Target, a hemerythrin-like domain-containing protein from Rubrobacter: MKRHPALREFSDDHHRGLVHALRLRRAAAGEGGELGEVARAFERFFREETEEHFEKEERVLLPVAEAAGVSPQEPDIRRMLGEHVEIRRLVRRLEEEAAAGNVRPETLREAGRLLEDHIRLEERRVFPMLERSLSEETLAELRRRIAAFSVDQGGGSNP

Starting minibinder: MTRDERIAAFILGFMAEVKRDLAAAQEALRRSGDGAERARLRQEIADYRELLEDLEPHRENHLPD

The predicted pose of the binder on its target:
């Protein structure tokens, strides 16, 4: 079953996240690229794509869902938002380690694992719950608001 | 190529990379006699399989209806 069009822009961001998650874990295991290079690529990906992805979820997706009756206290939504905080913290830690010339394998492994688990949470639990819970009218409104958000932020990402 | 076609091709290429790594891990498991190494390889194989399962719906989202 294809992802509902209103959520597809969020899912479209996730495949690139999965690539980075694997690269982080392989570099941490000594089976991938150099630690600094992998860290910098992930930091760029976060800055250029992930931060806006989180902001769209936090400022558009979840408020529209809440207005439609999906409580922000749902366990999977609370976990999702907690993971946004933790991923931001890990990226800041990677930035500090890279600036010191000492990117740690443990930090890369943790970031890769958390990113993969986070994408899985959204794809397997949060998005299906929203697809079941939101009416087609609400999903159409969500789609319009996502499009408007992207215009205000200087356009959506395009690989 | 259209945007959808570029994305689907990218995902397919990444899946091919993961499949090669999966095959290598499976071969290493067949040769391994060490219990700790076998346990690590089994977990690695499971992780690659789960990643492929995650990637397939993303690829499908960009295929023609």
């Amino acid at each position: 079953m294809k992802r509902h069009p209103a959520l597809r822009e969020f899912s479209d961001d996730h495949h690139r996240g999965l690539v980075h998650a694997l690269r982080l874990r392989r570099a941490a295991a000594g089976e991938g690229g150099e630690l600094g290079e992998v860290a910098r690529a992930f930091e760029r990906f976060f800055r250029e794509e992930t931060e806006e992805h989180f902001e769209k979820e936090e400022r558009v997706l979840l408020p529209v869902a809440e207005a439609a009756g999906v409580s922000p206290q749902e366990p999977d939504i609370r976990r999702m938002l907690g993971e946004h905080v933790e991923i931001r913290r890990l990226v800041r830690r990677l930035e500090e380690e890279a600036a010191a010339g000492n990117v740690r394998p443990e930090t890369l492994r943790e970031a890769g694992r958390l990113l993969e688990d986070h994408i899985r949470l959204e794809e397997r639990r949060v998005f299906p719950m929203l697809e079941r819970s939101l009416s087609e009218e609400t999903l159409a409104e969500l789609r319009r608001r996502i499009a408007a958000f992207s215009v205000d932020q200087g356009g959506g990402s395009n690989p | 190529m259209t945007r959808d076609e570029r994305i689907a091709a990218f995902i397919l290429g990444f899946m091919a990379e993961v499949k090669r790594d999966l095959a290598a891990a499976q071969e290493a498991l067949r040769r391994s006699g060490d219990g700790a190494e076998r346990a690590r390889l089994r977990q690695e194989i499971a992780d690659y399989r789960e990643l492929l399962e995650d990637l397939e719906p993303h690829r499908e989202n960009h295929l023609p209806d």

All structures and binding effects described here are computed predictions, not measurements.

## Trial 1: L55H

What happens when L55H puts histidine in the binder's second helix?

Result: The mutant is predicted to bind far worse, so the starting design stays. L55 rests against target L18, and histidine touches both L18 and H15. Since contact survives, the likely problem is a polar ring in a place suited to a hydrophobic side chain.

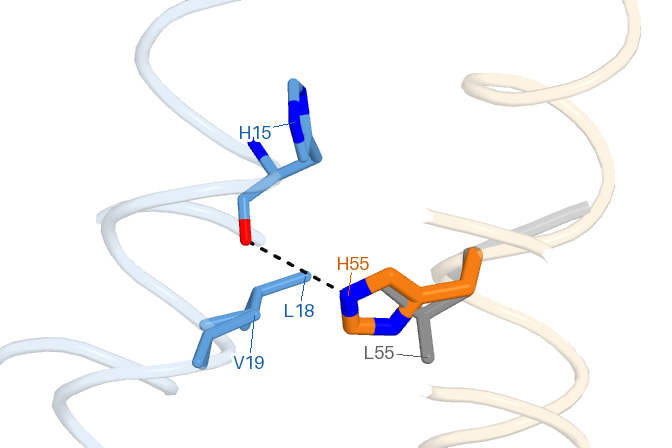
L55H near target H15, L18 and V19, with the old side chain gray, the new one orange and target residues blue. Each close-up shows one of several predicted models, with close polar atoms joined by dashes; the discussion ignores those that don't recur across predictions.

## Trial 2: H62V

How does H62V, at the end of helix 2, compare with the start?

Result: It is predicted to improve binding and is kept. Valine gives up a hydrogen bond to target D12 and only grazes R8. The benefit may be indirect: binder D4 gains a salt bridge to target R8, and binder R3 settles against D12, although it also nears the like-charged R8.

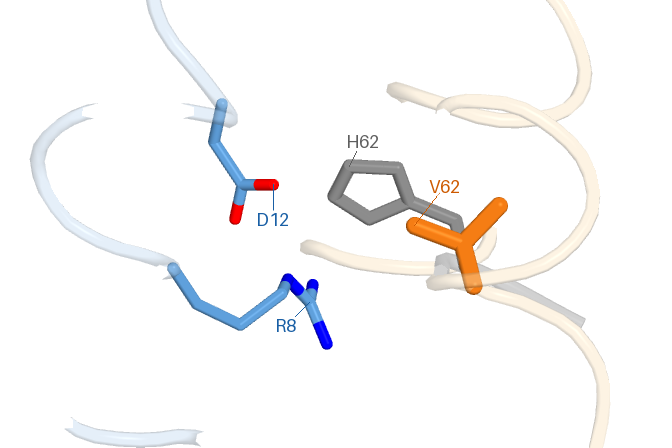
H62V with target R8 and D12.

## Trial 3: L63E

Does adding an acid to the binder's tail with L63E matter?

Result: Predicted binding is about the same, and L63 stays. Both residues hydrogen-bond to target K2 through their backbone, which may explain the indifference to the side chain.

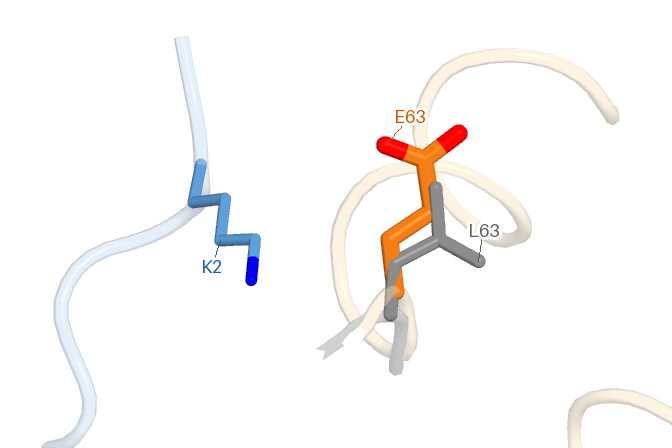
L63E with target K2.

## Trial 4: Y48L and E50Q

What follows from pairing Y48L and E50Q in helix 2?

Result: The pair is far less likely to bind, by the model, and is dropped. Beforehand, Y48 hydrogen-bonds to target R26, and E50 forms salt bridges with R120 and R124. The mutations remove the hydroxyl and the charge involved, but the mutant cannot be placed reliably on the target, so its contacts are unknown and neither change can be singled out.

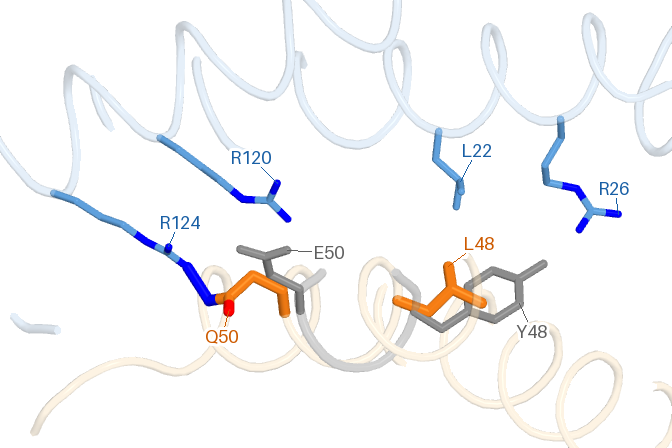
Y48L and E50Q with target L22, R26, R120 and R124.

## Trial 5: A9R and D21Y

How does the binder fare with A9R and D21Y in helix 1?

Result: It is predicted to bind better, and both mutations are carried forward. Position 21 trades a salt bridge with target R26 for aromatic packing against L22 and R26. Binder Y48 also gains contact with L22, and binder E17 pairs with target R23. Position 9 makes no lasting contact either way, so tyrosine is the likelier contributor, though it is not tested alone.

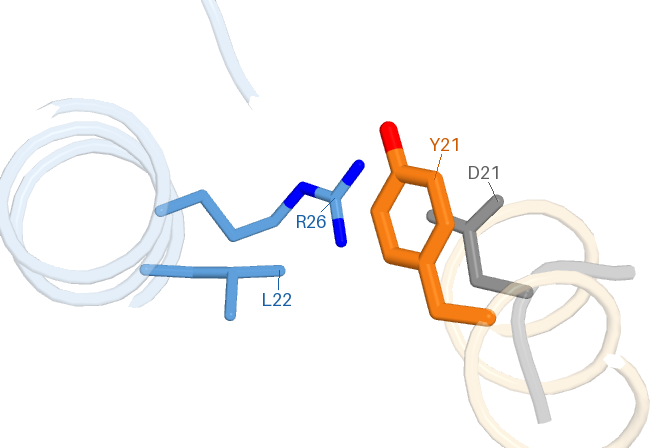
D21Y with target L22 and R26.

## Trial 6: L51V and D65K

What is the effect of L51V in helix 2 together with D65K in the tail?

Result: They are predicted to impair binding severely, and neither is kept. L51 nestles against target L18 and L22, whereas the shorter valine only skims L22 and E116. Reversing the charge at 65 reduces a salt bridge with target K2 to a faint touch. Binder F14 also loses target L18, and the salt bridges to target E31 from R40 and to R124 from E50 disappear. Either mutation, or both, could be responsible.

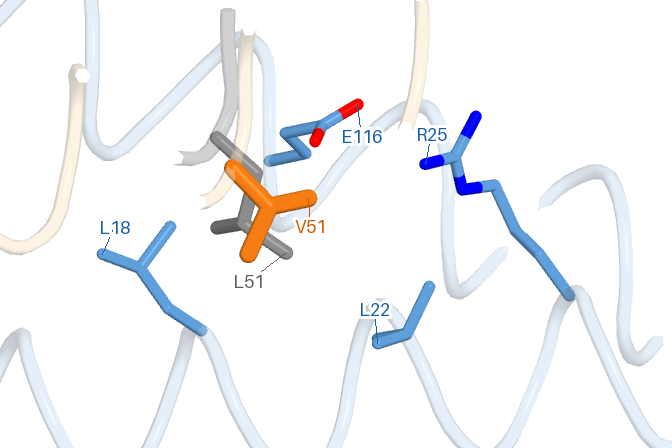
L51V with target L18, L22, R25 and E116.

## Trial 7: F10E

What if F10E replaces a ring in helix 1 with an acid?

Result: The two designs are about level by the score, so F10 remains. Packing against target H15, R16 and V19 gives way to a hydrogen bond with H15 and a salt bridge with R16, while binder L55 shifts from L18 to H15. The polar contacts plausibly offset the lost packing.

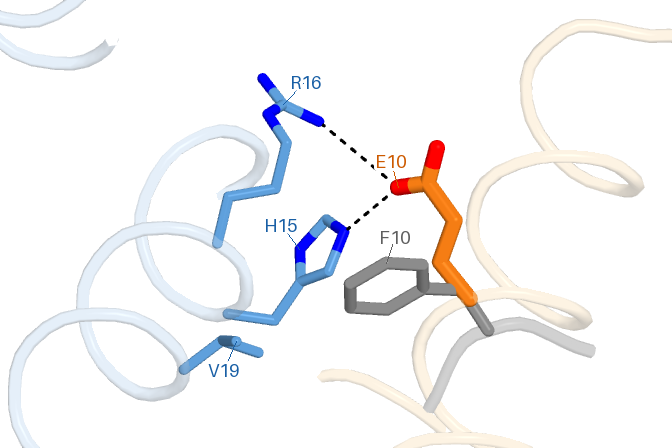
F10E with target H15, R16 and V19.

## Trial 8: I7K

How does helix 1 respond to the positive charge of I7K?

Result: The mutant is predicted to bind worse and is set aside. I7 lies against target D12 and H15. Lysine retains H15 and forms a salt bridge with D12, but binder R3 loses its packing there. The two long, positive side chains may compete for the same acid.

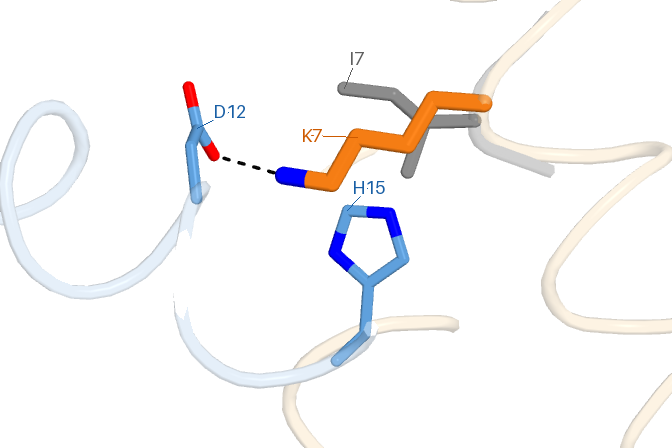
I7K with target D12 and H15.

## Trial 9: H58L

What does H58L do late in helix 2?

Result: This variant is superior by the score and becomes the best design so far. Histidine hydrogen-bonds to the backbone of target S11 and touches H14 and E123. Leucine loses the bond, keeps the other two contacts and adds H15, suggesting that a nonpolar fit is worth more here than the hydrogen bond.

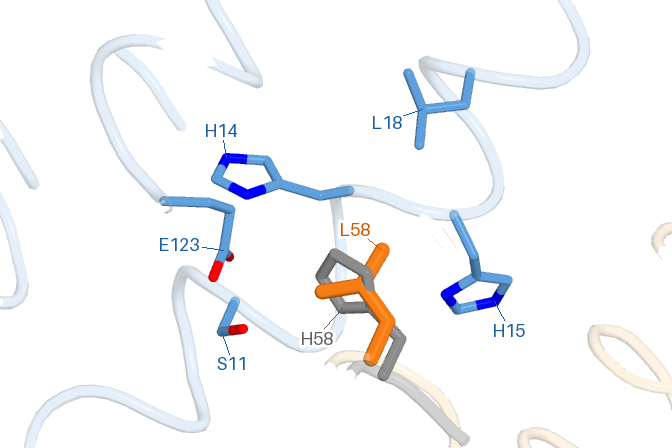
H58L with target S11, H14, H15, L18 and E123.

## Trial 10: D4E

Does lengthening an acid early in helix 1, with D4E, make a difference?

Result: Predicted binding hardly moves, and D4 stays. Aspartate forms a salt bridge with target R8 but sits near the negative D12, while glutamate has no stable contact. Binder R3 also ceases to be near R8, so lost attraction and relieved repulsion may cancel.

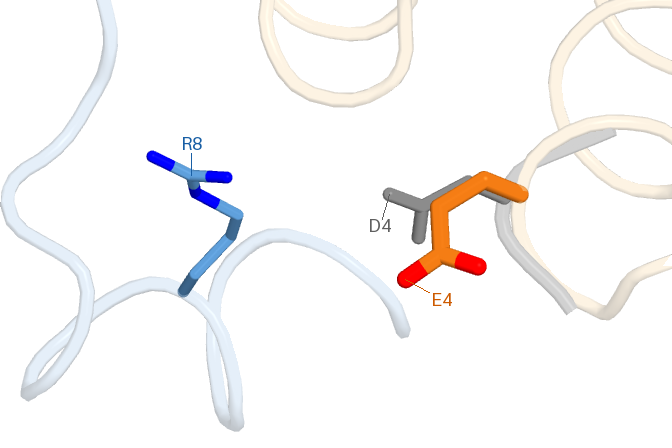
D4E with target R8.

## Trial 11: N61K

What comes of N61K, near the end of helix 2?

Result: By the model, the mutant is far less likely to bind, so N61 is retained. N61 hydrogen-bonds to target S11 and the backbone of target R3, bonds to R8 through its own backbone, and lies against both arginines. Lysine touches target R3 and S11 and gains a salt bridge to D12, but those hydrogen bonds vanish, as do the salt bridges from binder D65 to K2 and E50 to R124. The new charge pair apparently cannot replace the network around the compact amide.

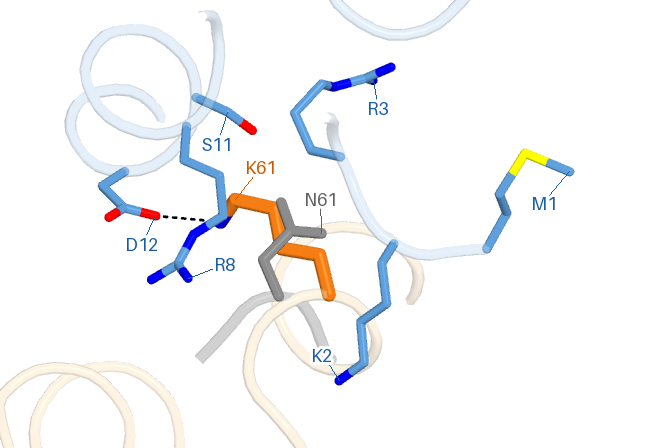
N61K with target M1, K2, R3, R8, S11 and D12.

## Trial 12: Y48L

How does Y48L behave on its own?

Result: It is predicted to bind about equally well and is not adopted. Leucine loses the hydrogen bond to target R26 and most of the contact with L22, so these seem dispensable here. That points to E50Q or the combination in trial 4, although the binder has since changed, and Y21 now covers the same target residues.

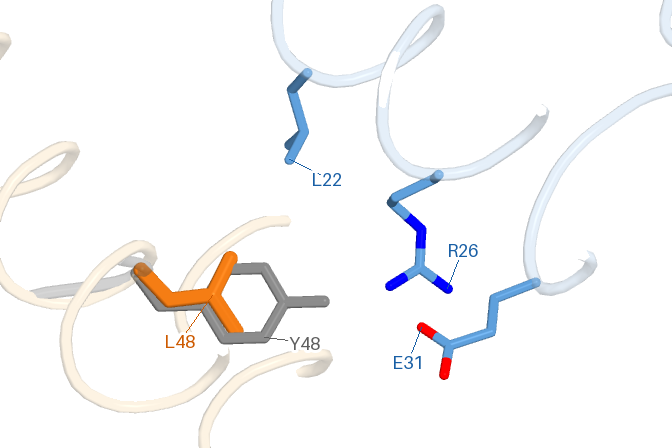
Y48L with target L22, R26 and E31.

## Trial 13: E60D

What does shortening an acid in helix 2 with E60D change?

Result: The score is essentially unchanged, and E60 remains. Either side chain only brushes target K2, consistent with a position at the edge of the interface.

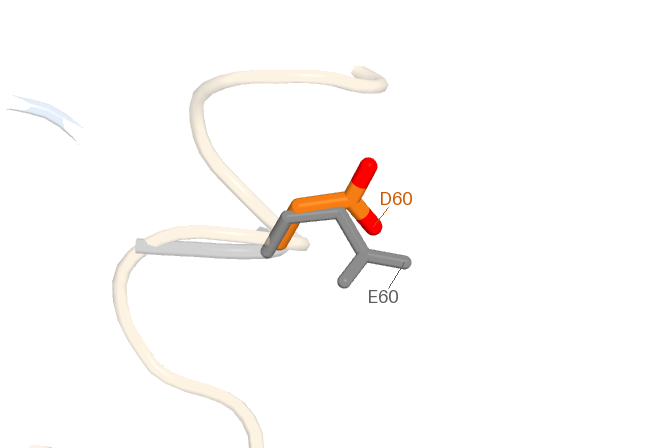
E60D, with no target residue close enough to be drawn.

## Trial 14: I7N

How does a small, neutral amide fare in helix 1 with I7N?

Result: The mutant is about as likely to bind, by the model, and I7 stays. Asparagine keeps the contact with target H15 and loses D12, while binder F10 picks up R16. This suggests that lysine's penalty comes from its charge or length more than from losing isoleucine.

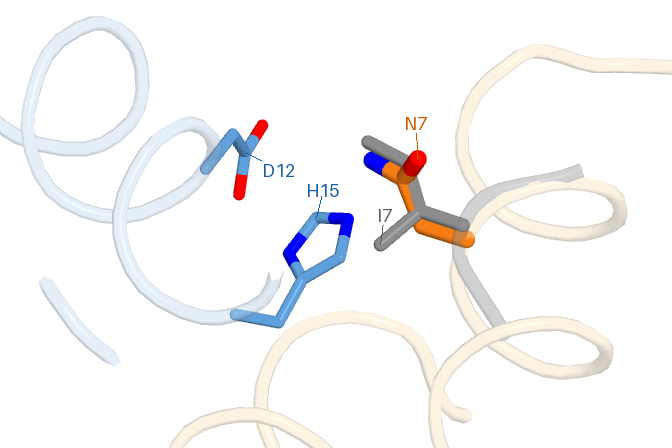
I7N with target D12 and H15.

## Trial 15: D47E

What does the longer reach of D47E do in helix 2?

Result: No clear change in binding is predicted, so D47 is kept. Glutamate preserves the salt bridge to target R25, leans against that residue and adds a bridge to R113. The contacts do not explain why this brings no gain.

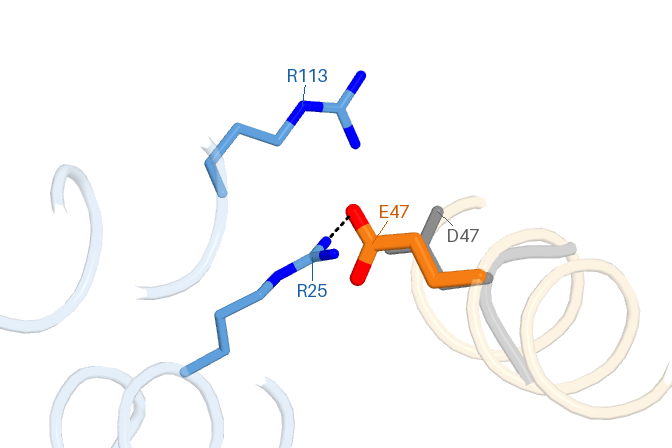
D47E with target R25 and R113.

## Trial 16: F10L and E50G

What happens with F10L in helix 1 and E50G in helix 2?

Result: The pair is roughly equivalent by the score and is not carried forward. F10's packing against target H15 and V19 dwindles to a light touch on H15, and glycine loses the salt bridges to R120 and R124. The contacts do not account for this tolerance, but it makes the loss of E50's charge alone a doubtful explanation for trial 4.

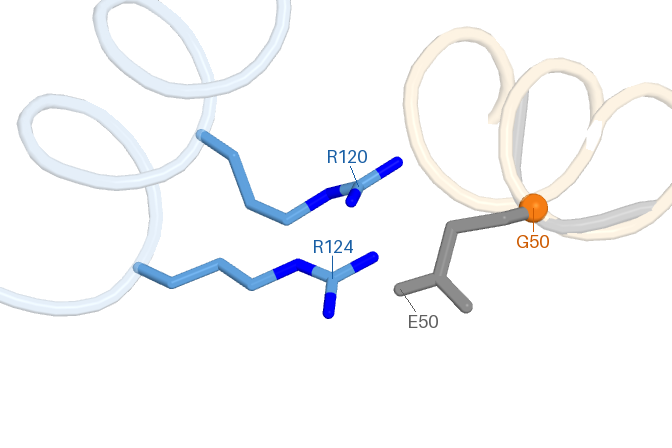
E50G with target R120 and R124.

## The final design

The best design overall carries A9R, D21Y, H58L and H62V. It is predicted to bind far better than the start, and its interface is modelled with confidence.

Final sequence: MTRDERIARFILGFMAEVKRYLAAAQEALRRSGDGAERARLRQEIADYRELLEDLEPLRENVLPD

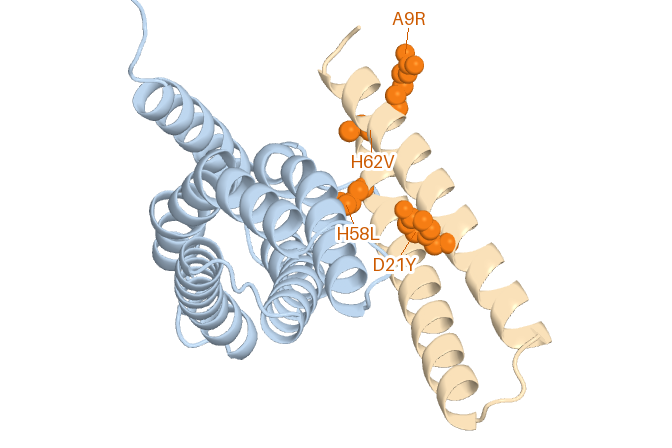
The final complex, with the target pale blue, the binder pale orange and side chains that differ from the start as orange spheres.

## What this target wants

The predictions favor nonpolar coverage of the target helix bearing H14, H15, L18, V19 and L22. Binder F14, L51, L55 and L58 supply much of it, and Y21 extends it to target R26. Single mutations support leucine over histidine at 55 and 58. The support for L51 and Y21 comes from paired mutations, and F14 is untested.

Near the target's N-terminus, the predictions favor a compact hydrogen-bonding asparagine at binder position 61 and valine over histidine at 62. Binder acids at 47, 50, 54 and 65 complement target R25, R120, R124 and K2, though E50 can be lost in at least one setting. Positions 4, 10, 47, 60 and 63 tolerate the substitutions tried, as does 48 in the final design.

The changes to avoid, by the model, are histidine at 55, lysine at 7 or 61, and the pairs L51V with D65K and Y48L with E50Q. An added salt bridge is no assurance of better predicted binding, particularly when it displaces existing packing or hydrogen bonds.